Designing a nanobody against a YjfA family protein

This site on a YjfA family protein from Bacillales mixes charged, polar and hydrophobic side chains across strands and loops. A binder has to cover that surface while compensating any polar groups that it takes out of water. All structures and binding outcomes described here are computed, and none is measured.

Target sequence: MSSIIVTFGLWNNQVYAESHSYDGKSPYYNGCANSAVTKDKKWIDSVSYVELKFSTTCKTAWAKVTITQPAIYNHEADARIVRETDGKAYTCDSPEGNGVVNKGQTSCYTPMVYDFDPRRAQAQGIHAIPNSDAYNKAVTIWY

Starting nanobody: DVQLQASGGGSVQAGGSLRLSCVASQNIDYIFFQGWYRQVPGSQRERVALISHGGADFAGSVEGRFTISRDNAKNSIYLQMNNLKPEDSAVYYCRALYDGNYWGQGTQVTVSS

Co-folded model of the target and the binder:
């Protein structure tokens, strides 16, 4: 006769875990970036890397890609953040990101996903291969 | 996995127009980019157009004649090809860069003098 308690617990966790008002906001929204830490960093190639950023106050994650020299191509690099629990994802080019890495730029960031437990997020980064239509890619851990 | 289906190819006289369609099996708002490539037998595949949230980019040989658009409700992108030339004859492929590199089956475009 106690199955009701178990049902309430499961429903509450699922409802509150799937979406949040911080989803899709700039990392600078509500001061979230002020407490940013890097949870993982992966080199995409010898001159570029992607970081999984996390706001400790907002409990949000986003991706940032950096190249060590100014881009020589438009769309040279991009980043993607993806949440494991529901697949919600954004790129630098999504609304509230700062745009893909175009010629002359060195970095871009995505909007945030809410990443409080039991959620996890992964950052992904791409960087153009010279004289090719191909891109190198790296992915971080899930945090 | 992303599945891509390209269509809209055909035969047309020089100066004519065609519109290619590419339908993706997933929401295209969550991918890095999508684009169109073309290949003439015996040659390397070349990029024609790229689209992302930040806009479109075109090969120099088609700039001003081709446009690319996106319809998120239909998970589709379109390549509008105007003022077609015999040099535009090729098999056209759509591409999506998501969690991997995905290609559609080609659609033939033939432009006759």
């Amino acid at each position: 006769m106690s199955s009701i308690i178990v049902t309430f617990g499961l429903w509450n966790n699922q409802v509150y875990a799937e979406s949040h008002s911080y989803d899709g906001k700039s990392p600078y929204y509500n001061g979230c970036a002020n407490s940013a830490v890097t949870k993982d960093k992966k080199w995409i190639d010898s001159v570029s890397y992607v970081e999984l950023k996390f706001s400790t106050t907002c409990k949000t994650a986003w991706a940032k890609v950096t190249i060590t020299q100014p881009a020589i191509y438009n769309h040279e690099a991009d980043a993607r953040i993806v949440r494991e629990t529901d697949g919600k994802a954004y790129t630098c080019d999504s609304p509230e990101g700062n745009g893909v890495v175009n010629k002359g730029q060195t970095s871009c960031y995505t909007p945030m996903v809410y990443d409080f437990d039991p959620r996890r997020a992964q950052a992904q980064g791409i960087h153009a291969i010279p004289n090719s239509d191909a891109y190198n890619k790296a992915v971080t851990i899930w945090y | 996995d992303v599945q891509l289906q390209a269509s809209g190819g055909g035969s047309v006289q020089a100066g004519g127009s065609l519109r290619l369609s590419c339908v993706a099996s997933q929401n295209i708002d969550y991918i890095f980019f999508q684009g169109w490539y073309r290949q003439v037998p015996g040659s390397q595949r070349e990029r024609v157009a790229l689209i992302s949230h930040g806009g479109a980019d075109f090969a120099g040989s088609v700039e001003g004649r081709f446009t690319i658009s996106r319809d998120n409700a239909k998970n589709s992108i379109y390549l509008q090809m105007n003022n077609l030339k015999p040099e535009d004859s090729a098999v056209y492929y759509c591409r999506a860069l998501y969690d991997g590199n995905y290609w559609g089956q080609g659609t033939q475009v033939t432009v006759s003098s």

Residues are numbered sequentially along each chain, not by an antibody scheme. All mutations are in the nanobody, and target residues are labelled as such.

1. What does F32L do in CDR1? Result: The variant is predicted to bind more weakly than the starting design. F32 lies against target strand residues D78, A79, R80, Q124 and I126. With leucine, no reliable binding geometry emerges, so the value of the broad aromatic ring is only an inference.

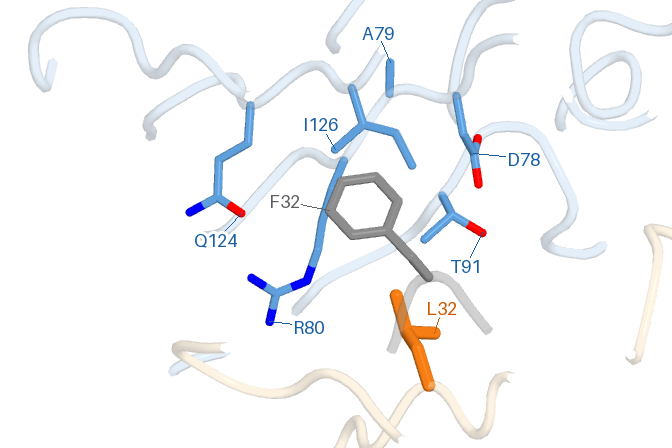
F32L is laid onto the earlier pose beside target D78, R80, Q124 and I126, with the old side chain gray, the new one orange and target residues blue. Dashes in these pictures mark polar contacts in a single prediction; the text follows the consensus of the predictions, so the two can differ.

2. What happens with F32L+R95A+D99I? Result: A weaker binder is expected. In the starting CDR3, R95 hydrogen-bonds to the backbone of target D133, and the D99 backbone bonds to target K137. Alanine cannot make arginine's bond, but the variant cannot be placed with confidence, and F32L is already unfavorable alone.

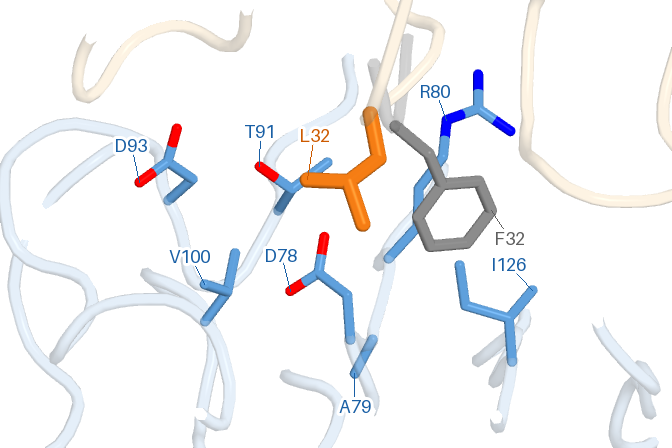
F32L is shown with target D78, A79, R80 and I126.

3. How does F32L+R95Y+Y98T fare? Result: Predicted binding is again weaker, so the starting design stays. Besides changing F32 and R95, this variant replaces Y98 of CDR3, which rests against target R80. Its placement is uncertain, and the effects of the CDR3 mutations cannot be separated from that of F32L.

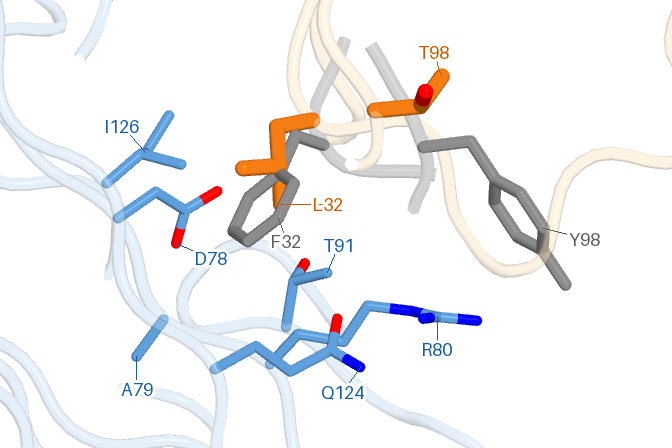
F32L and Y98T appear with target D78, R80, Q124 and I126.

4. What follows from N101D in CDR3? Result: This variant is expected to be a far stronger binder and becomes the best design so far. Neither the amide nor the acid at position 101 makes lasting contact with the target. In CDR2, S52 now packs against target D93, while H53 loses its backbone hydrogen bond to that residue. These small shifts do not explain so large a gain.

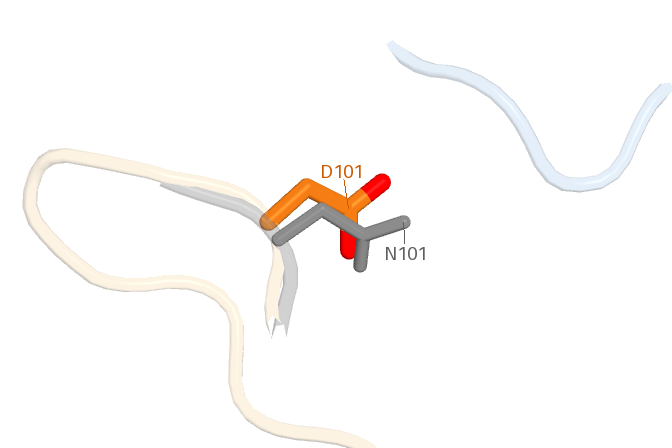
N101D is shown with no target residue near enough to draw.

5. What does the negative charge of F32E do? Result: The variant is predicted to bind far more weakly. It has no dependable pose to compare with that of phenylalanine. A likely reason is that glutamate gives up the ring's packing and would bring a carboxylate close to the target's acidic D78 and hydrophobic I126.

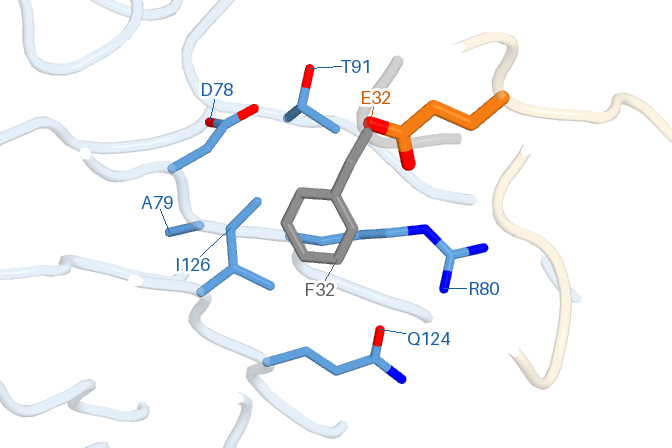
F32E is laid onto the earlier pose near target D78, R80 and I126.

6. How does the branched side chain of F32I compare? Result: It is expected to make a far weaker binder. Isoleucine keeps contact with target D78, R80 and I126 and reaches T91, but loses A79 and Q124. The nanobody shifts, and H53 regains its backbone bond to target D93. Hydrophobicity alone seems insufficient here, and the ring's flat shape probably matters.

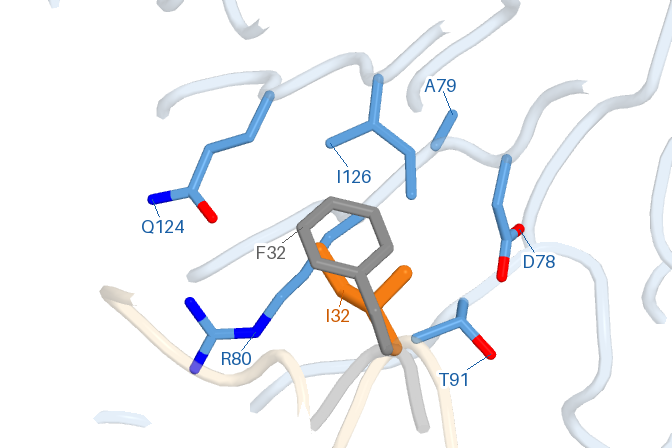
F32I is shown among target D78, A79, R80, T91, Q124 and I126.

7. What comes of G55T+D99I? Result: Tighter binding is predicted, and both mutations are carried forward. In CDR2, G55 has no stable contact, whereas T55 hydrogen-bonds to target D93 through both backbone and side chain. In CDR3, D99 by now forms a salt bridge with target R80 and a hydrogen bond with target Q124. I99 trades these for packing against target Q124 and V139, keeping the backbone bond to target K137. F32 also gains contact with target G125. Either mutation, or both, could account for the gain.

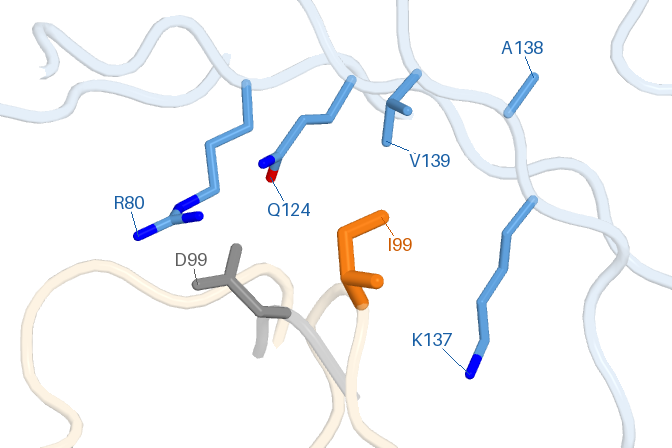
D99I is shown with target R80, Q124, K137 and V139.

8. What does G54R change in CDR2? Result: The variant is predicted to bind more tightly and becomes the best design so far. Glycine offers only a backbone hydrogen bond to target D93. Arginine keeps it, adds a salt bridge to the same residue, bonds to the backbone of target D93, S94 and G97, and lies against target D93 and P95. T55 also settles against target D93, while F32 loses target G125. Fuller coverage of this target loop plausibly explains the gain.

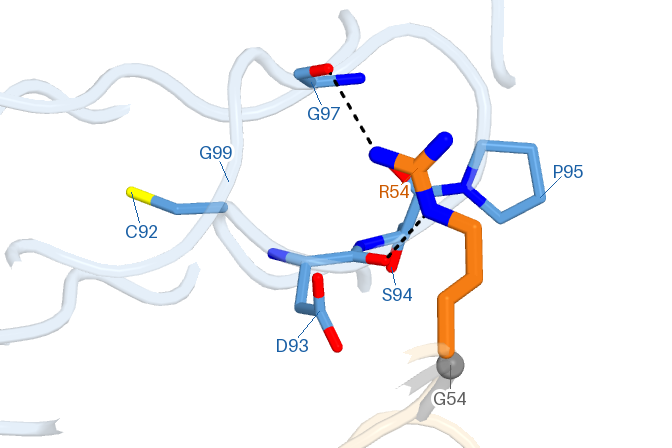
G54R is shown beside target D93, S94, P95 and G97.

9. What is the effect of D29E+H53E+D57S? Result: A stronger binder is expected, and all three mutations are kept. Position 29 in CDR1 has no persistent contact before or after. E53 retains histidine's contacts with target D93, S94 and P95 and adds a hydrogen bond to S94, whose hydroxyl suits a carboxylate. S57 stays against target N74, but the hydrogen bond from this position moves from target N74 to H75. T55 shifts its packing from target D93 to H75 and V100, F32 regains target G125, and Y30 loses target Y90 and S94. No single mutation can be credited.

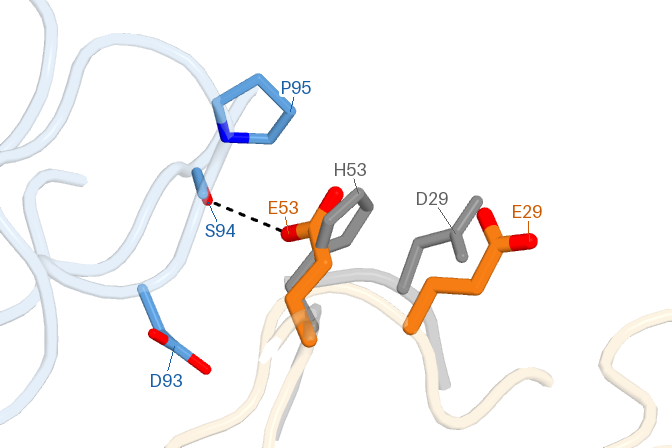
H53E and D29E appear with target D93, S94 and P95.

10. What happens when R54Y replaces a charge with a ring? Result: Predicted binding is about the same, and R54 stays. Tyrosine keeps the backbone bond to target D93 and the packing against target D93 and P95, but lacks arginine's bonds to the target backbone. E53 also loses its bond to target S94 and its contact with P95. This suggests that packing at position 54 matters more than positive charge.

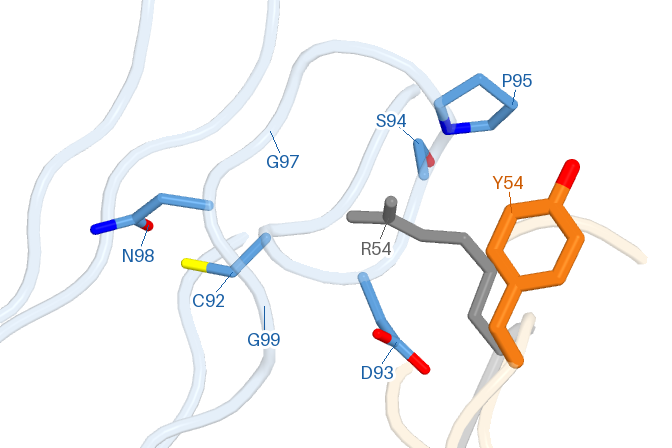
R54Y is shown beside target D93, S94, P95 and G97.

11. How does I31L+S57V+I99L fare? Result: This variant is expected to be a weaker binder. Position 31 in CDR1 only grazes the target either way, and L99 reproduces the contacts of I99. V57 loses serine's contact with target N74 and hydrogen bond to H75, while T55 comes away from target H75 and V100. Added packing by Y30, F33 and L97 apparently does not compensate. The missing hydroxyl at position 57 is a plausible cause, though it is not tested alone.

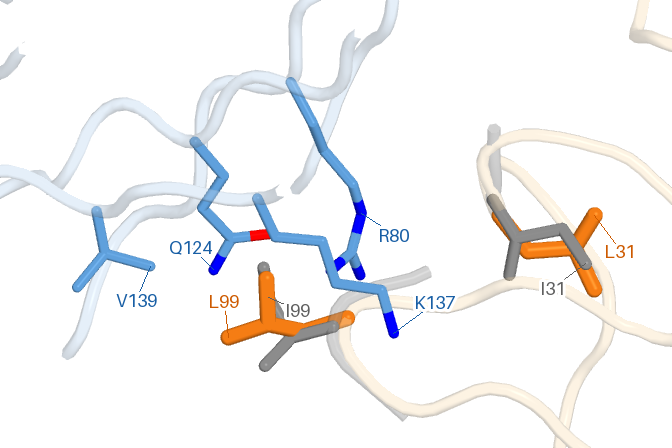
I99L and I31L appear with target R80, Q124, K137 and V139.

12. What does the extra methyl group of S52T do? Result: The nanobody is predicted to bind more weakly. S52 hydrogen-bonds to target H75 and D93, whereas threonine keeps only the D93 contacts. Nearby, E53 loses packing against target D93, R54 its bond to target G97, and T55 its contact with target H75. The methyl may crowd a closely fitted CDR2.

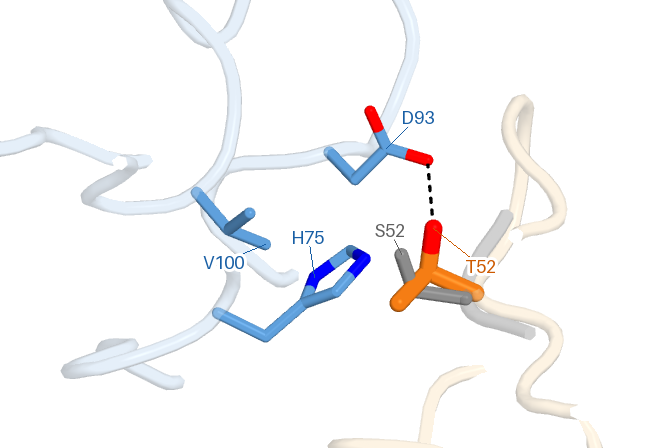
S52T is shown with target H75, D93 and V100.

13. How does F32L behave in the best design so far? Result: Weaker binding is predicted here too. Leucine touches target D78, R80, T91 and I126 but misses A79, Q124 and G125, which phenylalanine reaches. Neighboring F33 gains contact with target H75, D78 and V100, yet this does not appear to replace the ring's coverage of the strands.

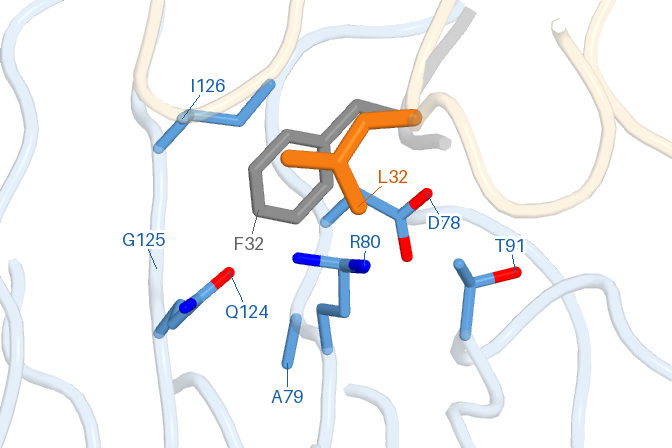
F32L is shown among target D78, A79, R80, T91, Q124, G125 and I126.

14. What follows from I51L in CDR2? Result: Expected binding is essentially unchanged, and I51 is retained. Both isomers only brush target H75. New hydrogen bonds join R47 to target Y135 and the S52 and T55 backbones to target H75, while E53 loses target P95 and R54 loses target G97. These changes may offset one another.

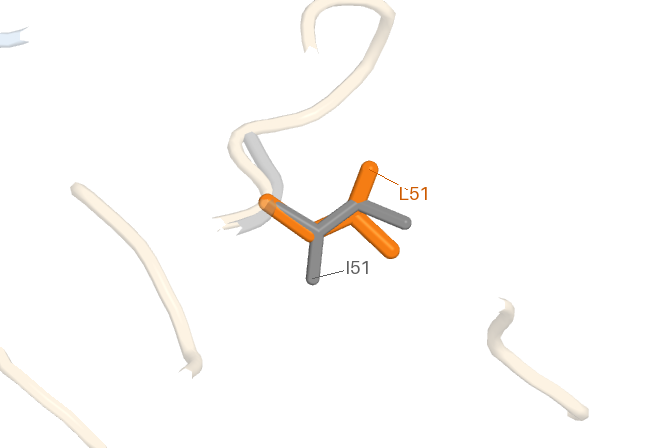
I51L is shown with no target residue near enough to draw.

15. What does Y98M do in CDR3? Result: The variant is predicted to bind about as tightly, so Y98 stays. In this design tyrosine only skims target R80 and K137, and methionine skims K137 alone, so there seems little interaction to lose.

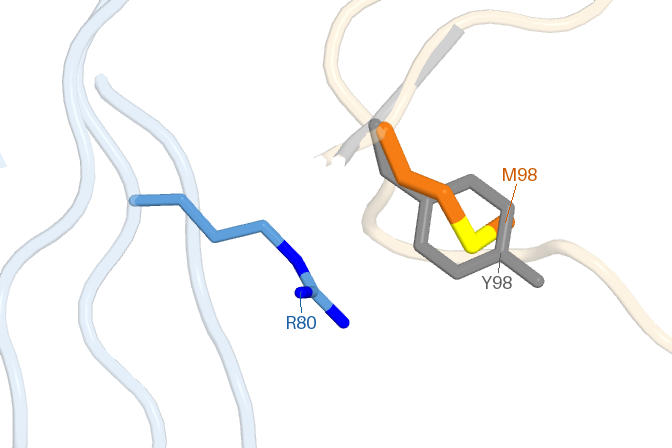
Y98M is shown near target R80.

The best design overall is variant 9, which carries D29E+H53E+G54R+G55T+D57S+D99I+N101D. It is predicted to bind far more tightly than the starting design, and its interface is modelled with confidence.

Final nanobody: DVQLQASGGGSVQAGGSLRLSCVASQNIEYIFFQGWYRQVPGSQRERVALISERTASFAGSVEGRFTISRDNAKNSIYLQMNNLKPEDSAVYYCRALYIGDYWGQGTQVTVSS

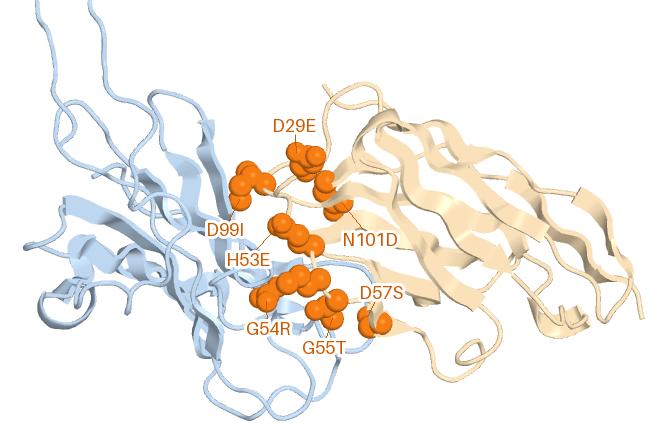
The whole final complex is shown with the target pale blue, the nanobody pale orange and the side chains that differ from the start as orange spheres.

On the target's strands, the predictions favor phenylalanine at binder position 32, spanning target D78 to R80 and Q124 to I126. Around it, Y30 bonds through its backbone to target R80, F33 and L97 cover target Y135, and aliphatic I99 meets target Q124 and V139. Binder Y37, R45, R95 and W103 surround target D133.

On the target's loops, they favor a CDR2 that hydrogen-bonds to target D93 and H75, with a small serine at 52 and a large side chain, arginine or tyrosine, at 54. Binder E53, T55, S57 and I99 belong to favorable combinations, though their separate contributions are unknown. D101 is strongly favored for reasons the contacts do not reveal.

The predictions argue against leucine, isoleucine or glutamate at binder position 32, threonine at 52 and, less certainly, valine at 57.